The target was a helix-turn-helix transcriptional regulator from Hydrogenophaga, or possibly a single domain of it.

Target sequence: MSTSYLEKFHLLPDETFVPVKVFPLMAGIAVSTAWRRAKLEPDFPKPVRLGQRCTRFRLGDIRRFLAEREARCGAS

Its site combined a largely hydrophobic helical surface, including Y5, L6, F9, V22, L25 and M26, with the loop residues V18 and P19 and a more polar stretch from R53 to R56. The binder was a helical minibinder of 84 residues.

Starting design: MSNEEAVEETVRRLGQGIDAAEEVFSDYLVERAKRAGASREMQIMFVIEGGKAVERAARAKSKREQRRILREFLRGFEAIIAQQ

Computed backbone of the complex, before any changes:
């Protein structure tokens, strides 16, 4: 793992499956809030199960959710 | 929590599945990275790469090998956050 690799986040494709903690980090919300909202809100990003008790988000789903959220709030 | 405490807890949680182990390991990485002043993008990338290390550890044939994998990851992590 090297410092130059950290510049790669913005280059990751939308098809990338990321650990569930990535979503609250990108969104700035608590992990427990993310899990609760995912269960209760049909338009909240849905995690994908990849077997062996392994849960991921699709990075593109997170990006679209956040872009939509920014559009709703406007440029405050 | 120290590196060794994080390794031991992560290995213990691997018995419960990858999600349980990733929870404790990613929390540790994020807290250490934040204290070192790492950007949010760096924190996210540490979580992504830490998850890969946990997946590799989950496939290891022994707890000794699981610890070795996680310790090796943390050596690289430490080197990077020391530059912050």
């Amino acid at each position: 793992m090297s410092t130059s690799y950290l510049e790669k986040f913005h280059l990751l494709p939308d098809e990338t499956f990321v650990p569930v903690k990535v979503f609250p980090l990108m969104a700035g919300i608590a992990v427990s809030t993310a899990w609760r909202r995912a269960k209760l809100e049909p338009d909240f990003p849905k995690p994908v199960r990849l077997g062996q008790r392994c849960t991921r988000f699709r990075l593109g789903d997170i990006r679209r959710f956040l872009a939509e959220r920014e559009a709703r709030c406007g440029a405050s | 929590m120290s590196n060794e405490e994080a390794v031991e807890e992560t290995v213990r949680r691997l018995g419960q599945g990858i999600d349980a182990a990733e929870e404790v390991f990613s929390d540790y990485l994020v807290e250490r990275a934040k204290r070192a002043g790492a950007s949010r993008e760096m924190q996210i990338m540490f979580v992504i790469e830490g998850g890969k290390a946990v997946e590799r550890a989950a496939r290891a044939k022994s707890k000794r090998e699981q610890r070795r994998i996680l310790r090796e990851f943390l050596r690289g992590f430490e080197a990077i956050i020391a530059q912050q």

Each trial made one or more swaps in the best binder so far, called the reference, and compared the result with it. All structures and binding outcomes were computed, not measured.

## Trial 1: I44V

The I44V variant was predicted to bind the target worse than the reference. I44, in the binder's third helix, lay against the target's F9, V22, L25 and M26, and valine reached the same residues. Being one carbon smaller, it probably filled this hydrophobic patch less completely. Isoleucine stayed.

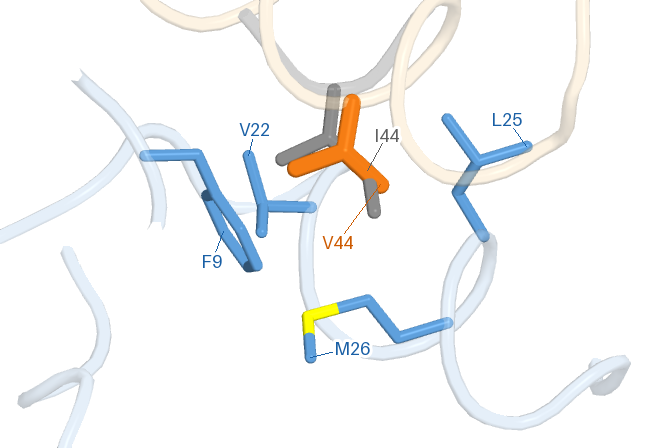
I44V beside the target's F9, V22, L25 and M26, with the old side chain gray, the new one orange and target residues blue. Here and below, any dashes link polar atoms that lie close in one sampled model; the text counts only contacts that most of the models share.

## Trial 2: V47E/I48F

For V47E/I48F, the predicted effect on binding was strongly unfavorable. In the reference, these third-helix residues covered the target's P19, K21, V22 and L25 (from V47) and F9, V18 and V22 (from I48). The variant could not be placed on the target with confidence. Burying a charge or crowding in a ring could each have been responsible, and both swaps were dropped.

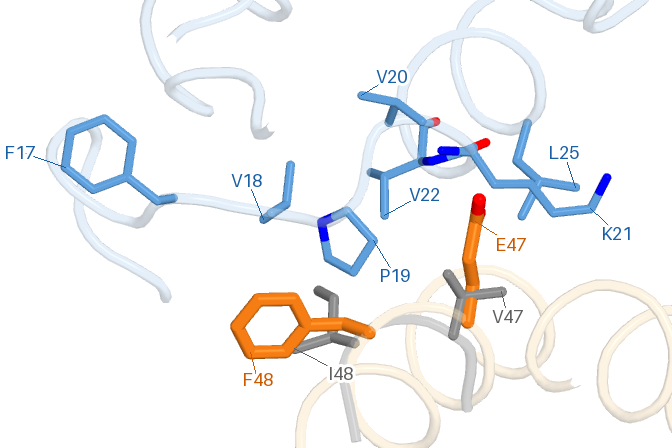
V47E/I48F laid onto the earlier design's pose, near target residues including V18, P19, K21, V22 and L25.

## Trial 3: I48W

I48W was modelled as highly unfavorable for the interaction with the target. Tryptophan kept isoleucine's contacts with the target's F9, V18 and V22 and added L12 and P19. However, the binder's I44 lost the target's F9, and its I18 and E22 lost C54 and P19. The large ring probably displaced its neighbors, showing that a side chain can touch more and still fit worse.

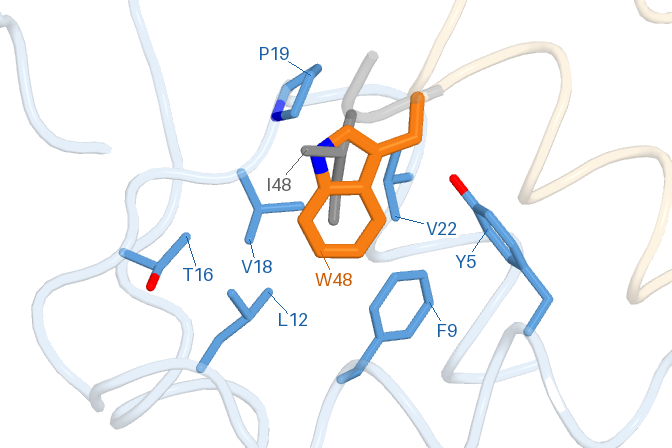
I48W among target residues including F9, L12, V18, P19 and V22.

## Trial 4: E55D

Swapping in E55D was predicted to leave the binder about as good as before. E55, in the third helix, formed a salt bridge with the target's R56, and the shorter aspartate formed one too. Either acid apparently could reach the flexible arginine. With nothing gained, the reference kept glutamate.

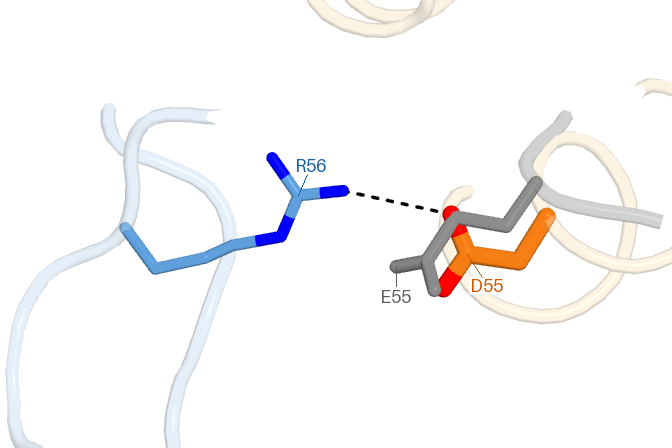
E55D beside the target's R56.

## Trial 5: E22W/S26W

Against the target, the E22W/S26W form performed worse than the reference in the prediction. Both positions lay in the binder's second helix. W22 rested against the target's R56 but could not make glutamate's salt bridge, while W26 covered the target's P19 and K21, where serine had only grazed K21. The binder's Q16 and D19 also lost their backbone hydrogen bonds to the target's R53. Lost charge, added bulk or both may have been the cause.

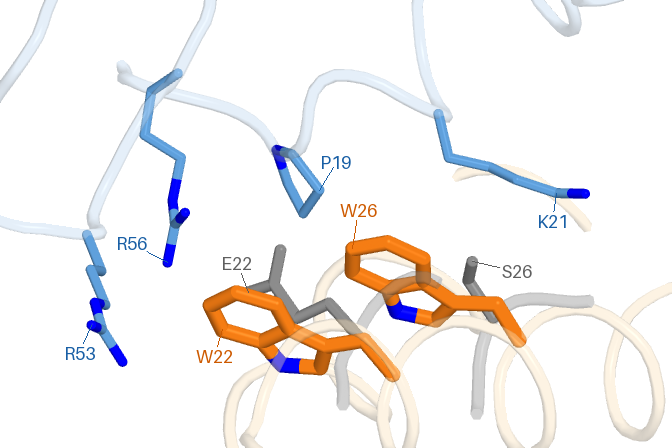
E22W/S26W with the target's P19, K21, R53 and R56.

## Trial 6: S26E

Between S26E and the reference, the predicted advantage went to the reference. Glutamate might have paired with the target's nearby K21, but it settled against P19 instead. The binder's E22 lost its own contact with that proline, and the binder's D19 lost a hydrogen bond and its packing with the target's T55, though it gained a bond to the C54 backbone. The longer side chain seemed to disturb its surroundings.

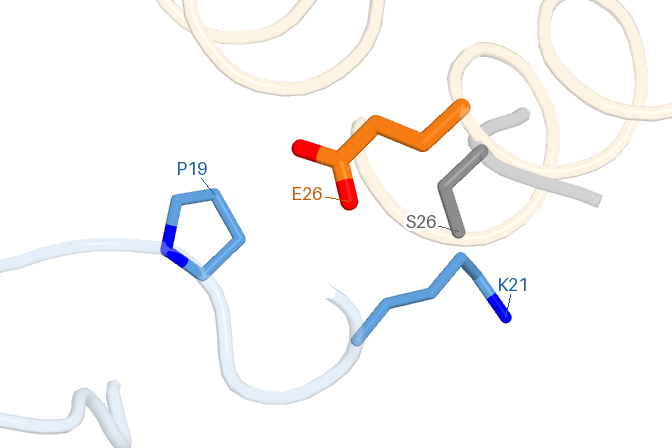
S26E near the target's P19 and K21.

## Trial 7: Y28F/E49A

The Y28F/E49A variant was expected to bind more weakly. The binder's position 28, in the second helix, had no lasting contact with the target as either residue. E49, in the third helix, had lain against the target's M1 and Y5, whereas alanine only brushed Y5. That lost packing offered a plausible explanation, although an effect of Y28F on the binder's own fold could not be excluded.

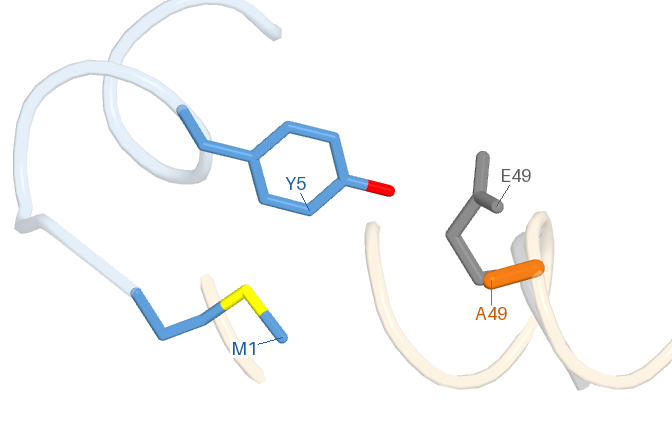
E49A with the target's M1 and Y5.

## Trial 8: Q16R/M42V

The computed effect of Q16R/M42V on binding was favorable. At the binder's position 16, in the first helix, arginine kept glutamine's backbone hydrogen bond with the target's R53. At position 42, in the third helix, valine touched the target's L6 as methionine had. These unchanged contacts did not explain the gain, and neither swap could be credited alone. The pair was carried forward as the new reference.

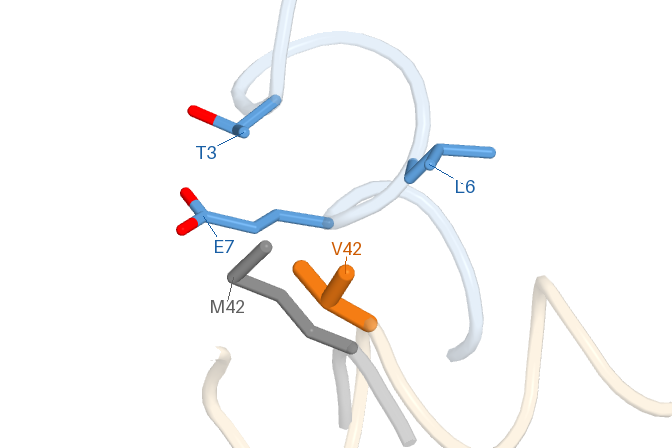
M42V near the target's T3, L6 and E7.

## Trial 9: I18D/D19E

I18D/D19E was predicted to be unfavorable for engaging the target. Early in the binder's second helix, I18 had leaned on the target's C54, while D19 lay along R53 to T55, pairing backbones with R53 and hydrogen bonding to both the backbone and side chain of T55. In the variant, D18 made no stable contact and E19 merely rested against R53. Keeping the charge at 19 was not enough to preserve the network in this pair, which was discarded.

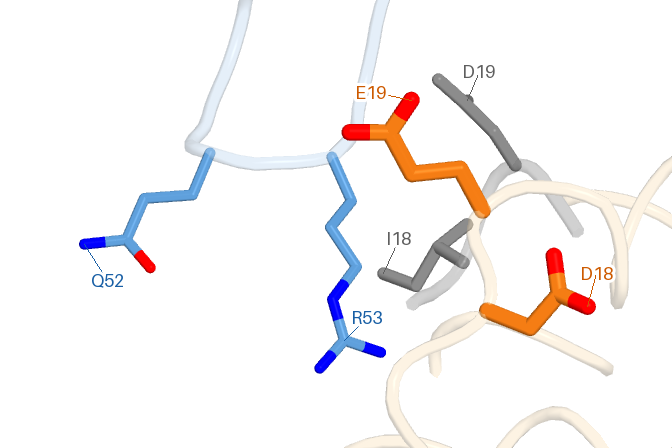
I18D/D19E near the target's Q52 and R53, with the old binder laid onto the new pose.

## Trial 10: E22R

Swapping in E22R was predicted to make a far weaker binder. Glutamate had touched the target's P19 and formed a salt bridge with its R56; with arginine, no reliable bound arrangement emerged. Placing one positive charge opposite another probably turned an attraction into a repulsion, so E22 was retained.

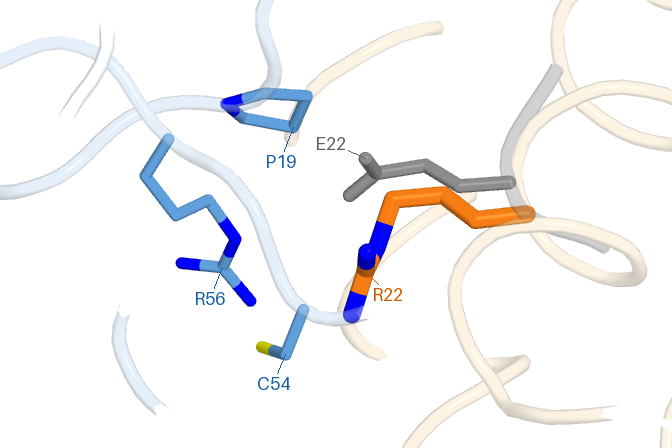
E22R with the target's P19, C54 and R56.

## Trial 11: Q84I

In the model, the Q84I form performed on a par with the reference. The binder's last residue had only skimmed the target's T3, and isoleucine made no persistent contact there. A hydrophobic side chain has little to offer without a surface to bury against, and the swap was not kept.

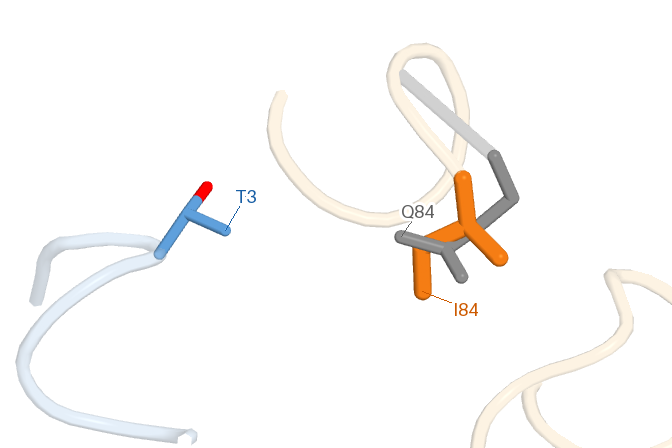
Q84I near the target's T3.

## Trial 12: S26D

Comparing S26D with the reference, the predicted advantage lay with the variant. Serine had grazed the target's K21, and aspartate lightly touched both P19 and K21, while the binder's E23 gained a backbone hydrogen bond to K21. A negative charge near this lysine may have helped, although no direct salt bridge appeared. Since glutamate had done worse here, the shorter length probably mattered too. S26D joined Q16R/M42V in the reference.

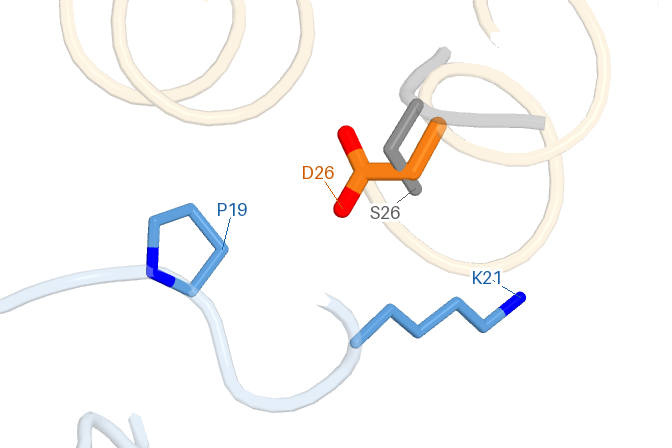
S26D near the target's P19 and K21.

## Trial 13: E22Q

The E22Q variant was computed to bind the target less well. Glutamine preserved the contact with the target's P19, but the salt bridge to R56 became a hydrogen bond, and the binder's E23 lost its bond to the target's K21. Because glutamine nearly matches glutamate in shape, the result pointed to the value of the negative charge.

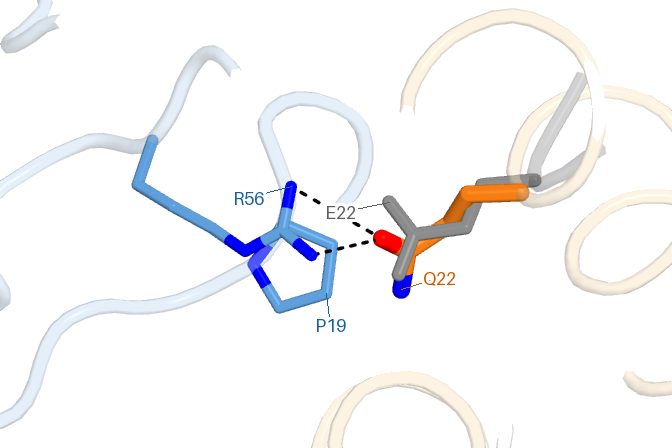
E22Q with the target's P19 and R56.

## Trial 14: E22D

For E22D, the predicted effect on binding was roughly neutral. Aspartate gave up the contact with the target's P19 but held the salt bridge to R56, and the binder's E41 and V47 picked up contacts with the target's H10 and L25. Together with the other swaps at 22, this suggested that charge counted for more than length. Glutamate remained in the reference.

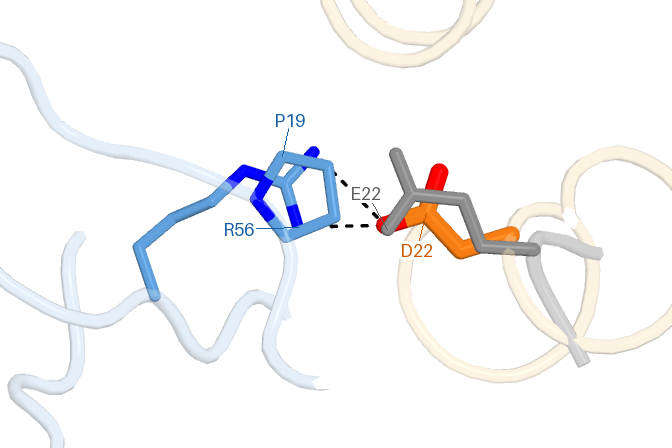
E22D with the target's P19 and R56.

## Trial 15: D19G/F46I

D19G/F46I came out as unfavorable for predicted binding. Glycine kept the backbone pairing with the target's R53 but lost aspartate's packing along R53 to T55 and its hydrogen bonds to T55. The binder's I18 and E23 also lost backbone bonds, to the target's R53 and K21. Position 46, in the binder's third helix, had no regular target contact by this stage with either residue. D19G was therefore the likelier cause, though it was not tested alone.

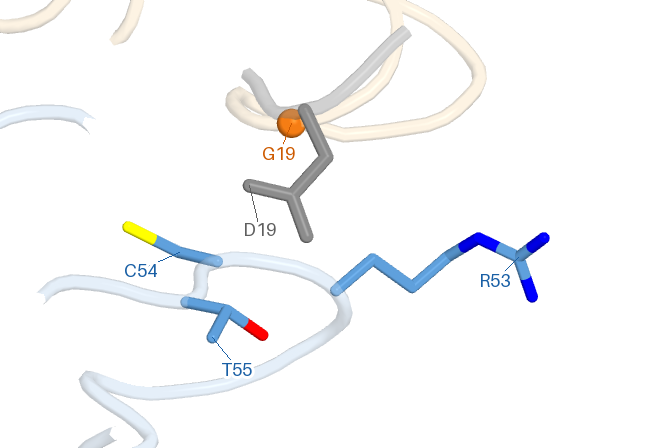
D19G beside the target's R53, C54 and T55.

## Trial 16: R16Y

Swapping in R16Y was expected to give about an equally good binder. In this reference, arginine made only glancing contact with the target's R53, and tyrosine did the same, although the binder's I18 lost its backbone bond to that residue. Position 16 apparently did not need a positive charge. Arginine stayed, as the swap brought no gain.

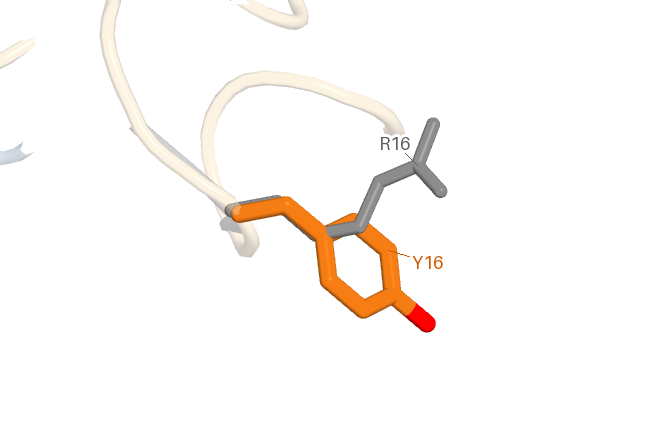
Close-up of R16Y, with no target residue near enough to be drawn.

## Trial 17: A6V/V42M

Against the target, the A6V/V42M form was modelled as level with the reference. Neither the binder's position 6, in the first helix, nor its position 42 held a steady target contact before or after. Restoring methionine at no evident cost hinted that V42 was not essential, though A6V could have masked a difference. Neither swap was adopted.

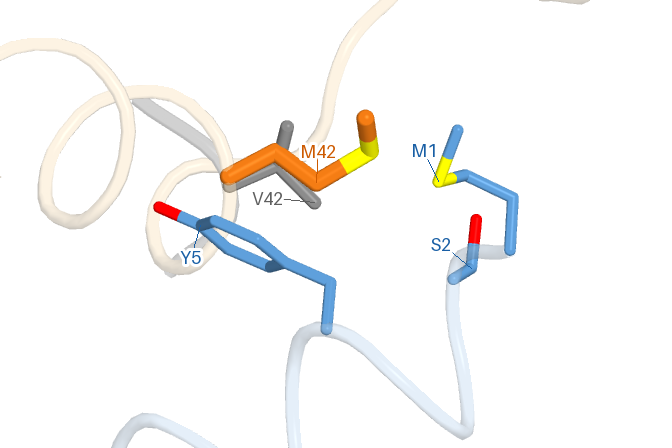
V42M near the target's M1, S2 and Y5.

## Trial 18: E41L

E41L versus the reference was a predicted tie. Glutamate, in the binder's third helix, had only brushed the target's L6 and F9, whereas leucine nestled against both. The chemistry looked suitable, yet the added contact brought no clear benefit, perhaps because this position lay at the rim of the hydrophobic patch. The reference was unchanged.

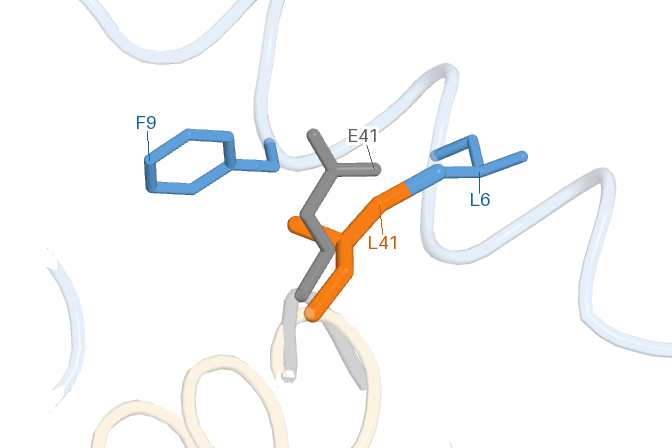
E41L beside the target's L6 and F9.

## Trial 19: D19Y

The D19Y variant was predicted to bind far worse. Tyrosine kept the backbone pairing with the target's R53, but it lay against V20 and abandoned aspartate's packing along R53 to T55 and the hydrogen bonds to T55. The binder's E23 lost its bond to the target's K21 as well. This single swap supported what the paired swaps had suggested: aspartate's short, polar side chain suited this spot especially well.

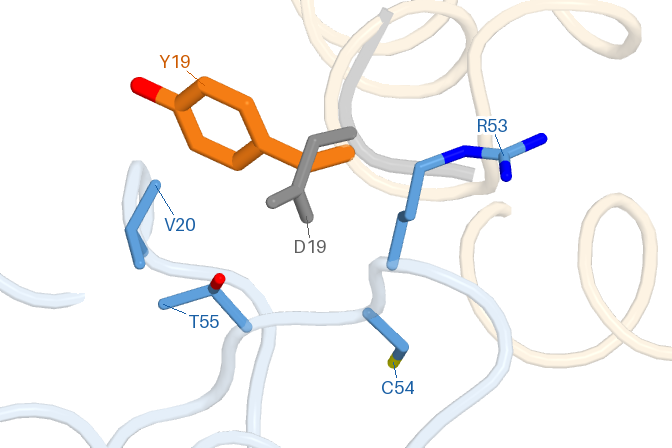
D19Y with the target's V20, R53, C54 and T55.

## The resulting design

The best design overall was the reference from trial 12, carrying Q16R/S26D/M42V. It was predicted to bind far better than the starting design, and its interface was modelled with confidence.

Final design: MSNEEAVEETVRRLGRGIDAAEEVFDDYLVERAKRAGASREVQIMFVIEGGKAVERAARAKSKREQRRILREFLRGFEAIIAQQ

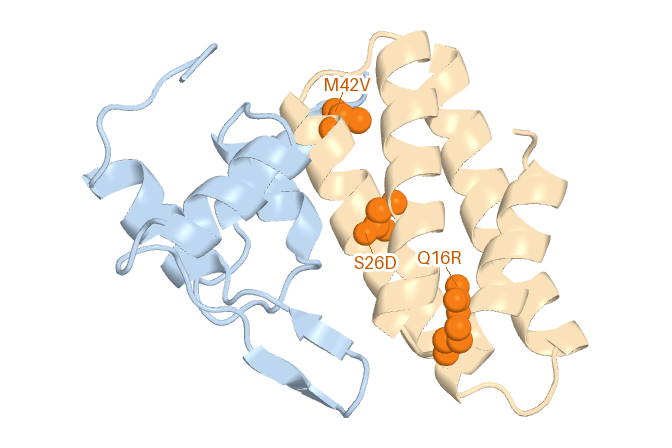
The whole final complex, with the target pale blue, the binder pale orange and the side chains that differ from the start as orange spheres.

## What the target wants from a binder

The predictions favored a close aliphatic fit from the binder's third helix, with I44, M45, V47 and I48 covering the target surface around F9, V18, V22 and L25. Size appeared to matter in both directions, since valine at 44 lost ground and tryptophan at 48 lost much more. Adding a charge at 47 together with a ring at 48 was also strongly disfavored.

On the polar side, the predictions favored well-placed acids in the binder. Position 19 did best as aspartate, bonded to the target's T55, with I18 beside it against the target's C54. Position 22 called for glutamate or aspartate opposite the target's R56, which either acid at 55 could also reach. Near the target's K21, already paired with the binder's D27, position 26 preferred aspartate to serine and did poorly as glutamate.

Peripheral binder positions such as 16, 41 and 84 tolerated the single swaps tried, but extra hydrophobicity there brought no predicted gain. The changes to avoid, by these predictions, were bulky aromatics at 19 or 48, a smaller side chain at 44, and removing or, above all, reversing the negative charge at 22.